Engineer: The target is bacterial cyclic pyranopterin monophosphate synthase.

Target sequence: MQAPFPKNSANLTHLDGQGQAQMVDVSDKAQTIRQAVAAAQVRMLPATLEAIQAGNTPKGDVLATARLAGIMAAKQTANLIPLCHPLPLQKVAVEITPDPQLPGYQIQATVKTKAETGVEMEALTAVSIAALTLYDMAKALEKSMQIESIRLVSKTGGKSGDYFPPAP

Starting minibinder sequence: MTPEEVFEQLKKKLSDNNENYARAAEKLIESFKDDLEDFADFARSLGLEAKDDPEYLRRILSLFEEFVSSQ

This is the structural model for those sequences.
Amino acid sequence: MQAPFPKNSANLTHLDGQGQAQMVDVSDKAQTIRQAVAAAQVRMLPATLEAIQAGNTPKGDVLATARLAGIMAAKQTANLIPLCHPLPLQKVAVEITPDPQLPGYQIQATVKTKAETGVEMEALTAVSIAALTLYDMAKALEKSMQIESIRLVSKTGGKSGDYFPPAP
Amino acid sequence: MTPEEVFEQLKKKLSDNNENYARAAEKLIESFKDDLEDFADFARSLGLEAKDDPEYLRRILSLFEEFVSSQ
């Protein structure tokens, strides 16, 4: 069986000694709980951070709007990323936390599904749009804010194993 | 908090006028109509005392729907 990598392993339905029916592999794959965590940060002047934390922004609660936007974006990822398929998301959470040392905000999105494919792109899209929305809500205070470090933090439950980033 | 109190507080957090609020409300409804647990978590992440009861959460979403329809 010299084409073991592409053809027989996966498909499949394995016929390992029993001609075991297609059910086992498809069932396990279709029921895997998959989670991804992504992060981004928004760097800003200390004065901008202070104004946002004090609620002194012209467009309302910056963090509430950015969280909503991130959650919405995760659920719409298949409409934005052409090769992503629609997935039924079981959990979408967006956290936005001040970081005085940056200075600015750290943004993190956690997405869970039960599906055959992972949710890395949903998590990455969530933090990206949350960051853009934070910028949009606060840009009257500072146009020089920088959205940085959009990255995958972890994924679990996937066929290729879990991912955790290297230690800093 | 009652459903009406949560609705009013979310309205205040998401917009400074009714036209922008209607657009945000449409997106909120679309995001949470089939995901009530996520909606409860969202509201609580904003400091609101939302309950986990599905009838309670659906009542809040219906208030958003009524607002959108009246615009």
């Amino acid at each position: 069986m010299q084409a073991p990598f592409p053809k027989n392993s996966a498909n499949l339905t394995h016929l390992d000694g029993q001609g075991q029916a297609q059910m086992v592999d498809v069932s396990d794959k279709a029921q895997t709980i998959r989670q991804a965590v992504a992060a981004a940060q928004v760097r800003m002047l200390p004065a901008t951070l202070e104004a946002i934390q004090a609620g002194n922004t012209p467009k309302g609660d910056v963090l509430a709007t950015a969280r909503l936007a991130g959650i919405m974006a995760a659920k719409q990822t298949a409409n934005l990323i052409p090769l992503c398929h629609p997935l039924p998301l079981q959990k979408v959470a967006v956290e936005i936390t001040p970081d005085p040392q940056l200075p600015g905000y750290q943004i993190q999105a956690t997405v869970k599904t039960k599906a055959e494919t992972g949710v890395e792109m949903e998590a990455l899209t969530a933090v990206s749009i949350a960051a853009l929305t934070l910028y949009d809500m606060a840009k009257a205070l500072e146009k020089s804010m920088q959205i940085e470090s959009i990255r995958l933090v972890s994924k679990t439950g996937g066929k290729s194993g879990d991912y955790f980033p290297p230690a800093p | 908090m009652t459903p009406e109190e949560v609705f009013e507080q979310l309205k205040k957090k998401l917009s400074d006028n009714n036209e922008n609020y209607a657009r945000a409300a449409e997106k909120l409804i679309e995001s949470f109509k089939d995901d009530l647990e996520d909606f409860a978590d969202f509201a609580r992440s904003l400091g609101l005392e939302a309950k986990d009861d599905p009838e309670y959460l659906r009542r809040i979403l219906s208030l958003f729907e009524e607002f959108v329809s009246s615009q």

Analyst: All structures and binding outcomes here are computed estimates, and none has been measured.

Engineer: Imagine a binder that differs from the starting design only by Lys13 to Gly. How does its affinity compare?

Analyst: Predicted affinity is lower, so the starting design remains the incumbent, our best so far. Lys13, in the binder's first helix, forms a salt bridge with target Asp61. Glycine has no side chain to pair with that acid and tends to loosen helices, which may be why the variant has no reliable placement on the target.

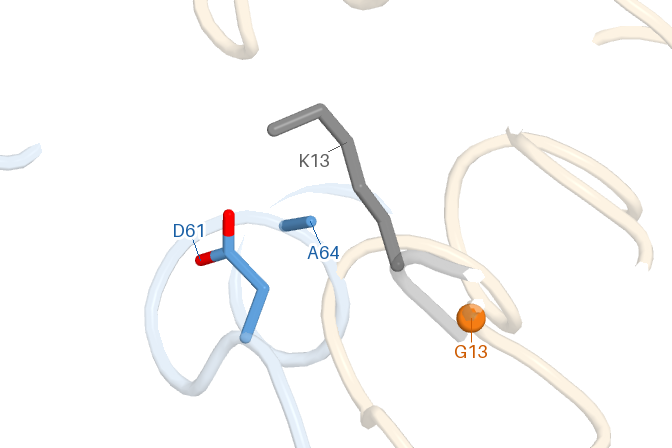
Lys13 to Gly overlaid on the earlier pose near Asp61 and Ala64, with the old side chain gray, the new residue orange and target residues blue. Dashes in these pictures mark polar contacts in a single prediction; the description keeps to bonds found in a majority of the models.

Engineer: Does binding get better or worse with Glu30 to His?

Analyst: Worse, the prediction says. Glu30, in the binder's second helix, hydrogen-bonds to target Gln76, and with histidine the binding arrangement becomes uncertain. The ring may lack the reach and flexibility that glutamate brings to that bond.

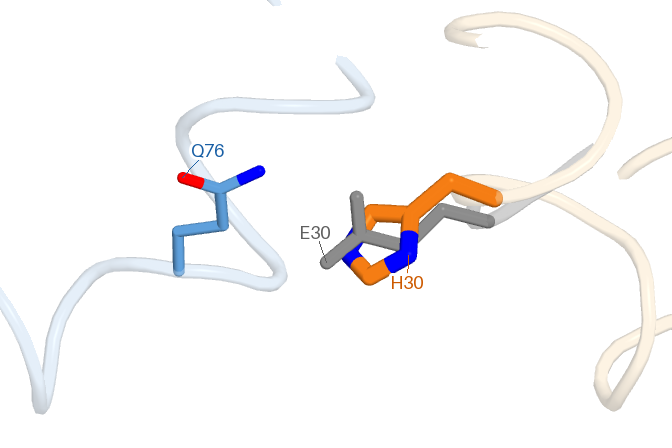
Glu30 to His beside target Gln76.

Engineer: What's the likely effect of Phe42 to Met?

Analyst: A predicted loss in binding. From the binder's third helix, Phe42 rests against target Arg67, Leu68 and Ile71. The methionine variant has no dependable pose. Both residues are hydrophobic, so this patch seems to prefer a broad, rigid ring to a flexible chain.

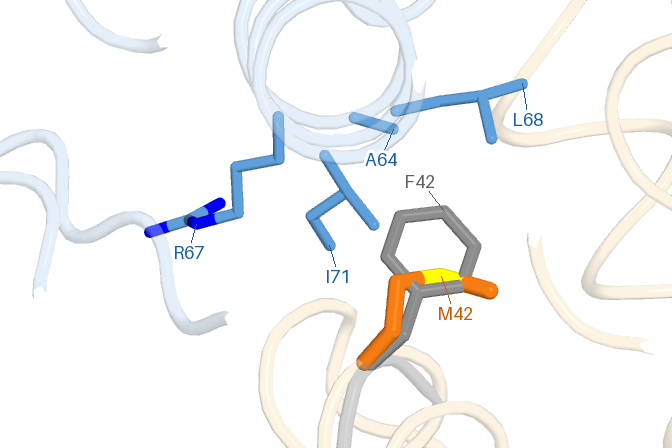
Phe42 to Met overlaid on the earlier pose, with target Ala64, Arg67, Leu68 and Ile71.

Engineer: Suppose the only substitution is Ser31 to Phe. How does affinity compare?

Analyst: It is modelled as lower than the incumbent's. Ser31, in the binder's second helix, hydrogen-bonds through its backbone to target Lys75. Phenylalanine has the same backbone, yet the variant cannot be placed with confidence, suggesting that the ring crowds a spot where the proteins come close.

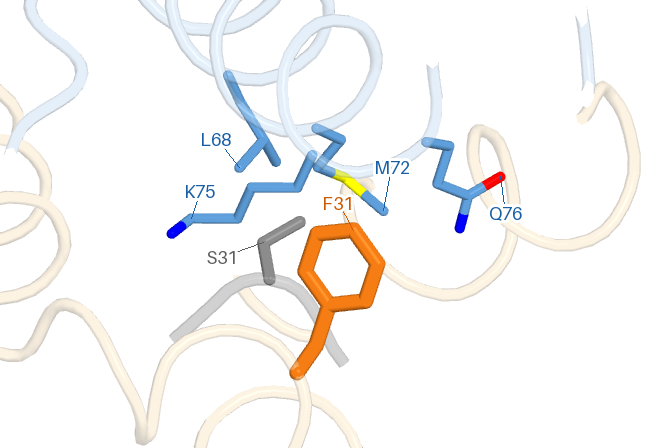
Ser31 to Phe among target Leu68, Met72, Lys75 and Gln76.

Engineer: Is binding better or worse with Glu30 to Pro?

Analyst: It is expected to be worse, and no clear pose emerges. Proline cannot reproduce glutamate's hydrogen bond to target Gln76. It also lacks the backbone amide hydrogen that a helix relies on, so it may distort the binder's second helix.

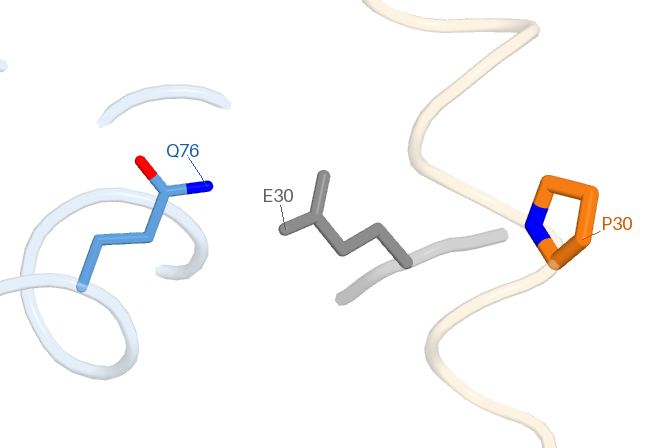
Glu30 to Pro overlaid on the earlier pose near target Gln76.

Engineer: What is Leu46 to Phe likely to do?

Analyst: Weaken binding, by the prediction. Leu46, in the binder's third helix, lies against target Ala64 and Arg67, while phenylalanine leaves the docking unresolved. The larger, flat ring may fit poorly in a space that suits branched leucine.

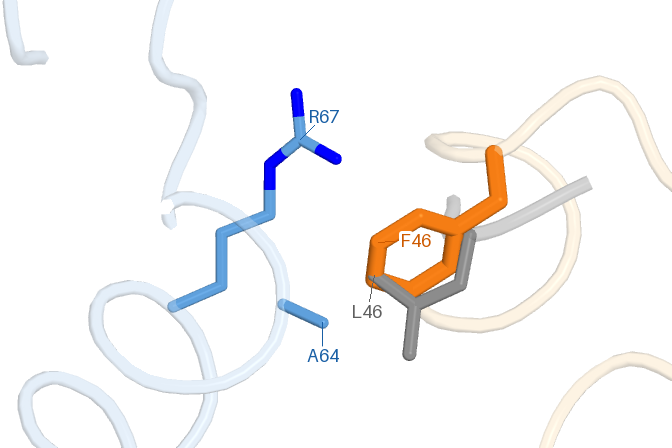
Leu46 to Phe next to target Ala64 and Arg67.

Engineer: Imagine Lys13 to His, Leu14 to Trp and Asp38 to Gln together. How does affinity compare with the incumbent's?

Analyst: Predicted affinity is far higher, and this becomes the incumbent. Where Lys13 had a salt bridge, His13 hydrogen-bonds to target Asp61, also bonds to it backbone to backbone, and nestles against both Asp61 and Ala64. Next along the first helix, Leu14 lay against target Ala64 and Leu68; Trp14 keeps the Ala64 contact and hydrogen-bonds to target Thr65.

In the third helix, Asp38 had a salt bridge to target Lys75, contact with Lys91 and a hydrogen bond to the Val92 backbone. Neutral Gln38 instead hydrogen-bonds to target Lys75 and the Leu89 backbone. Rings that both pack and hydrogen-bond plausibly suit the partly polar surface around Asp61, but this round cannot apportion the credit.

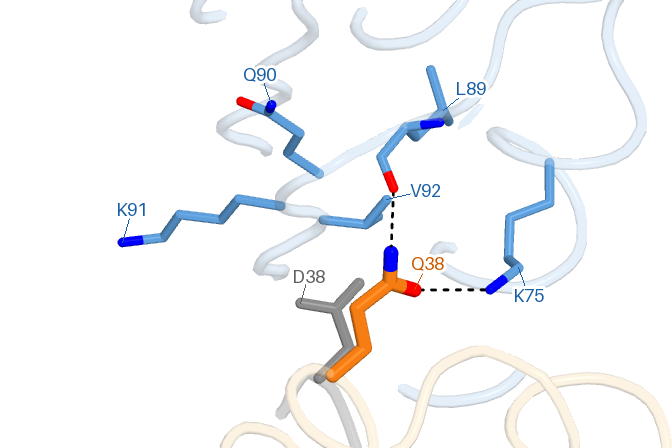
Asp38 to Gln with target Lys75, Leu89, Gln90, Lys91 and Val92.

Engineer: With His13 to Gly, Ser15 to Gly and Ser31 to Tyr combined, does binding improve or decline?

Analyst: It declines steeply in the prediction, with no trustworthy pose. Glycine removes the His13 ring from target Asp61 and Ala64, and tyrosine adds bulk where the Ser31 backbone meets target Lys75. Ser15, in a binder loop, has no consistent target contact to lose. Any of these substitutions could contribute.

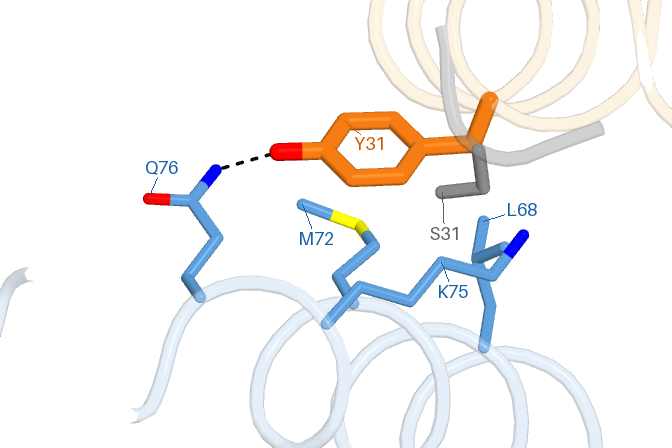
Ser31 to Tyr with target Leu68, Met72, Lys75 and Gln76.

Engineer: What's the likely effect of Leu28 to Phe, Glu30 to Gln and Phe32 to Asp?

Analyst: A large computed loss in binding, leaving the complex ill defined. All lie in the binder's second helix. In the incumbent, Leu28 only grazes target Leu68 and Glu30 only grazes target Gln76, whereas Phe32 sits against target Leu68 and Ile71. Putting a charge on that hydrophobic patch is the natural suspect, though its effect isn't isolated.

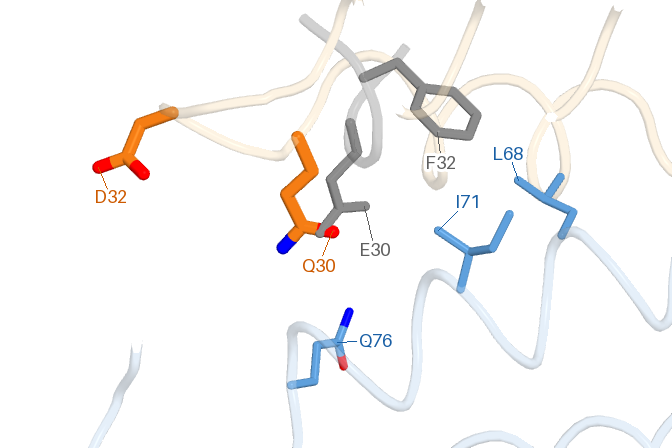
Phe32 to Asp and Glu30 to Gln overlaid on the earlier pose, with target Leu68, Ile71 and Gln76.

Engineer: Take the incumbent with only Ser31 to Tyr. How does affinity compare?

Analyst: It is predicted to be far lower. The incumbent's backbone hydrogen bond to target Lys75 gives way to an uncertain pose. Tyrosine and phenylalanine both do harm here, so there is probably too little room for an aromatic ring.

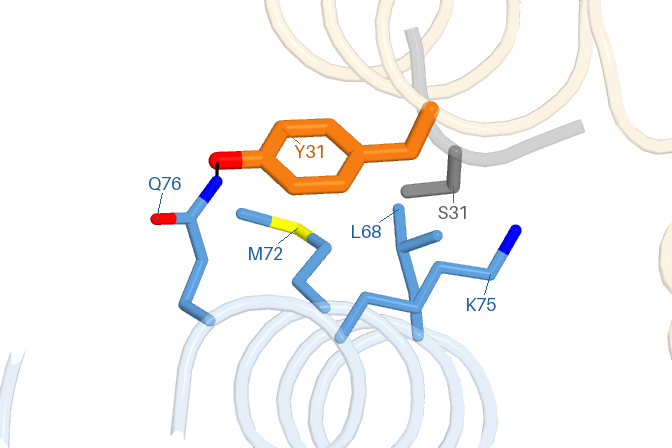
Ser31 to Tyr near target Leu68, Met72, Lys75 and Gln76.

Engineer: And is His13 to Gly alone better or worse for binding?

Analyst: Far worse, as modelled, and the binder has no convincing placement. Glycine could in principle keep the backbone bond to target Asp61, but it cannot supply histidine's side-chain hydrogen bond or its packing against target Asp61 and Ala64. Either this or Ser31 to Tyr is thus enough for a large setback.

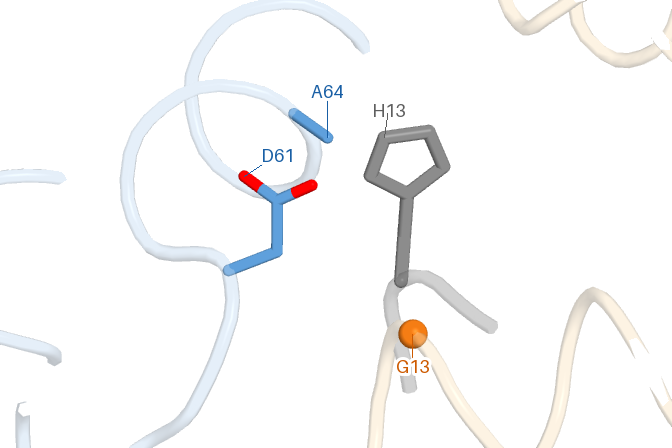
His13 to Gly beside target Asp61 and Ala64.

Engineer: What should we expect from Trp14 to Gln?

Analyst: A large predicted loss in binding. Trp14 leans on target Ala64 and hydrogen-bonds to Thr65, while the variant's contacts cannot be assigned reliably. Glutamine can also donate a hydrogen bond, so what it lacks is probably the broad ring surface.

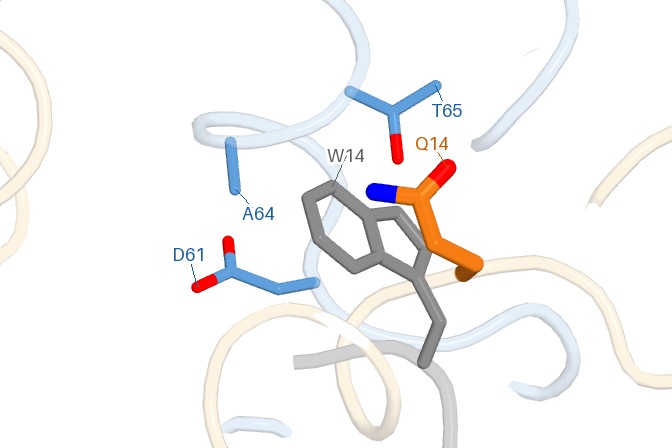
Trp14 to Gln with target Asp61, Ala64 and Thr65.

Engineer: Picture the incumbent with just Ala24 to Val. Where does its affinity stand?

Analyst: Higher, by the prediction, and Val24 is carried forward. In the binder's second helix, both alanine and valine only brush target Leu68, so the contacts don't explain the gain. A little more hydrophobic bulk may fill spare room.

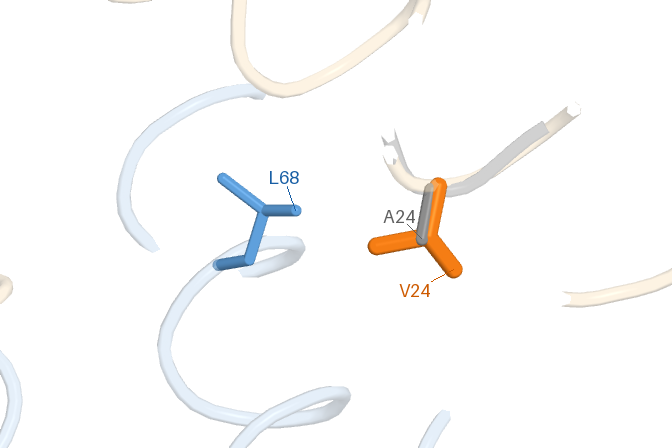
Ala24 to Val near target Leu68.

Engineer: Does binding get better or worse with His13 to Ile, Gln38 to Asp and Val68 to Ile?

Analyst: It is computed to be far worse, without a credible pose. Isoleucine cannot make histidine's side-chain hydrogen bond to target Asp61. Aspartate restores the starting residue in place of Gln38, which bonds to target Lys75 and the Leu89 backbone. The binder's Val68, in its fourth helix, has no lasting target contact. Earlier rounds cast suspicion on position 13, but the effects aren't separated.

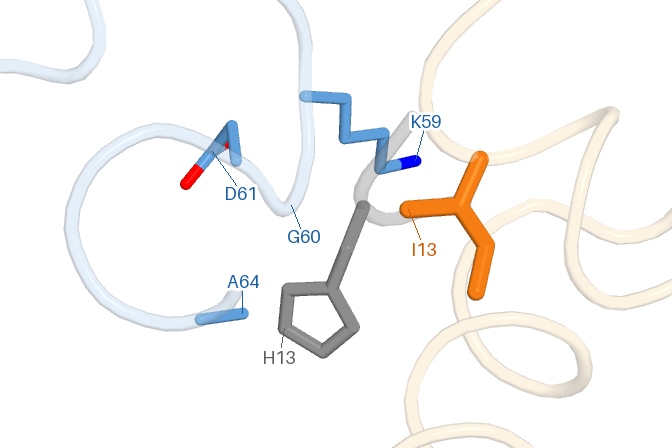
His13 to Ile with target Lys59, Gly60, Asp61 and Ala64.

Engineer: What's the likely effect of His13 to Gly now that Val24 is present?

Analyst: Again a large loss in predicted binding. This time there is a pose to read: Gly13 keeps the backbone-to-backbone bond with target Asp61, but loses the other hydrogen bond and the packing against Asp61 and Ala64. That points to the histidine side chain itself as important.

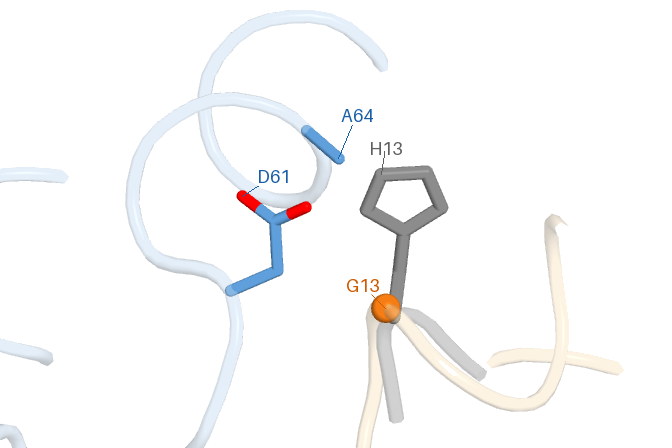
His13 to Gly near target Asp61 and Ala64.

Engineer: Imagine changing only Val24 to Phe. How does affinity compare?

Analyst: Modelled affinity is higher, making this the incumbent. Valine only skimmed target Leu68, whereas Phe24 spreads across Ala64, Thr65 and Leu68 on that target helix. Nearby binder residues adjust: His13 and Trp14 both leave target Ala64, and Trp14 gives up its hydrogen bond to Thr65 to lie against Gly60 and Asp61 in a target loop. The new ring seems to take over the helix surface while tryptophan covers the loop.

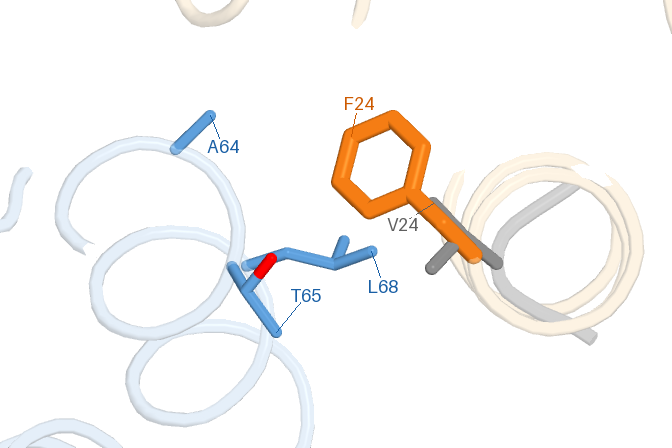
Val24 to Phe with target Ala64, Thr65 and Leu68.

Engineer: Is binding better or worse with Trp14 to Phe?

Analyst: Worse, according to the prediction. Trp14 covers target Gly60 and Asp61, but Phe14 retains only Asp61. Elsewhere, binder Gln38 loses its hydrogen bond to the target's Leu89 backbone. The smaller ring probably covers too little of the loop.

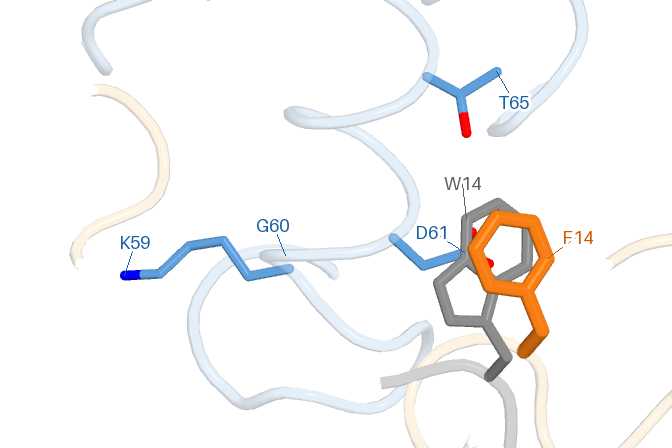
Trp14 to Phe with target Lys59, Gly60, Asp61 and Thr65.

Engineer: What is Ala43 to Leu likely to do?

Analyst: It brings a predicted gain in binding, and Leu43 joins the incumbent. Neither residue at this third-helix position makes sustained contact with the target, and binder Gln38 even loses its bond to the target's Leu89 backbone. The contacts don't account for the gain, though leucine might stabilize the binder's own fold.

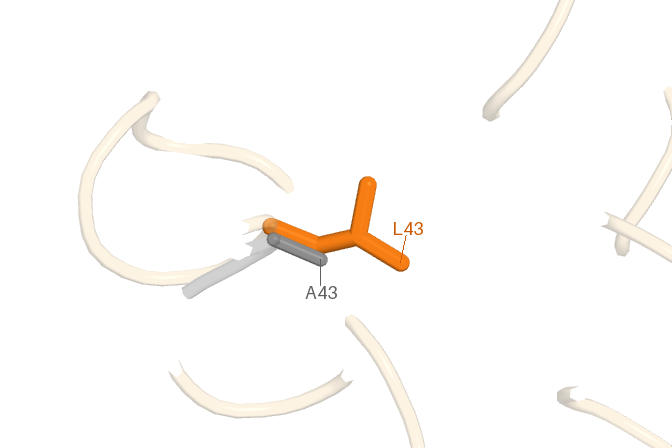
Ala43 to Leu, with no target residue close enough to be drawn.

Engineer: Suppose the only difference is Ser45 to Glu. How does affinity compare?

Analyst: Predicted affinity is far lower, so Ser45 stays. From the binder's third helix, serine makes only glancing contact with target Arg67. Glutamate brushes target Arg67, Ala93 and Val94 without forming a salt bridge. Such light contacts don't explain so large a drop, although an unpaired charge near the interface could be costly.

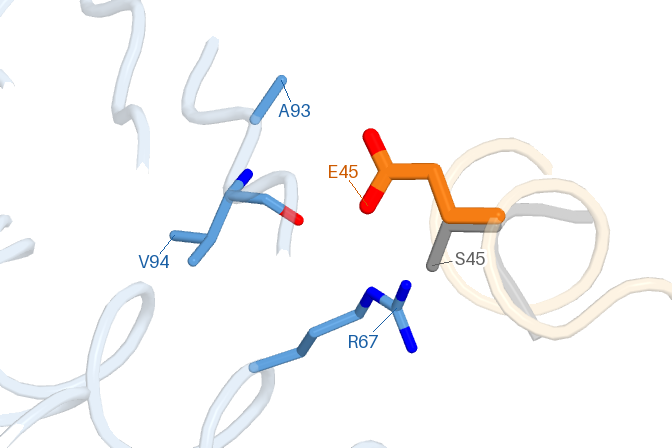
Ser45 to Glu near target Arg67, Ala93 and Val94.

Engineer: Which design is best overall?

Analyst: The incumbent carrying Lys13 to His, Leu14 to Trp, Ala24 to Phe, Asp38 to Gln and Ala43 to Leu. It is predicted to bind far better than the starting design, and its interface is modelled with confidence.

Its sequence is: MTPEEVFEQLKKHWSDNNENYARFAEKLIESFKDDLEQFADFLRSLGLEAKDDPEYLRRILSLFEEFVSSQ

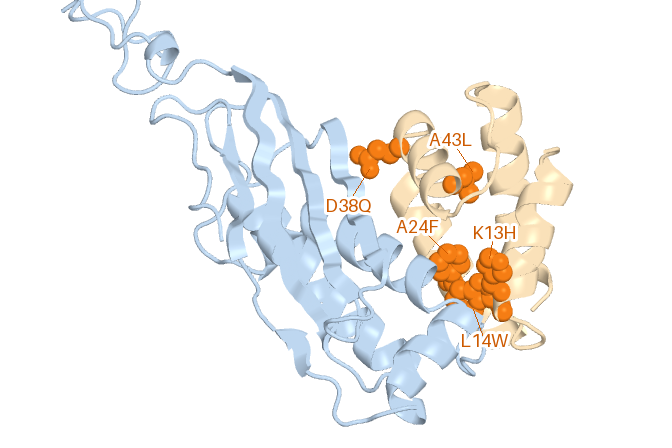
The whole final complex, with the target pale blue, the binder pale orange and side chains that differ from the start as orange spheres.

Engineer: So what does this target want from a binder?

Analyst: The predictions favor hydrophobic cover along the target helix running from Ala64 to Met72. Binder Phe24 covers target Ala64, Thr65 and Leu68; Phe32 meets Leu68 and Ile71; and Phe42 spans Arg67, Leu68 and Ile71. At either end, binder Leu46 rests on Ala64 and binder Lys27 on Met72.

At the adjoining target loop, they favor histidine at binder position 13, both packing against and hydrogen-bonding to Asp61, and tryptophan at 14, which ends up against target Lys59, Gly60, Asp61 and nearby Met137. Binder Asn20 adds a hydrogen bond to the Lys59 backbone. They also favor small serine at 31, whose backbone bonds to target Lys75, and leucine at 43, off the interface. Gln38 is retained, but its own contribution is unproven.

They disfavor glycine at binder position 13, shrinking Trp14 to phenylalanine or glutamine, histidine or proline at 30, aromatic rings at 31, methionine at 42, glutamate at 45, phenylalanine at 46 and, less certainly, an acid at 32. Added bulk appears to help where there is uncovered target surface within reach, as at 24, and to hurt where the proteins already sit close, as at 31.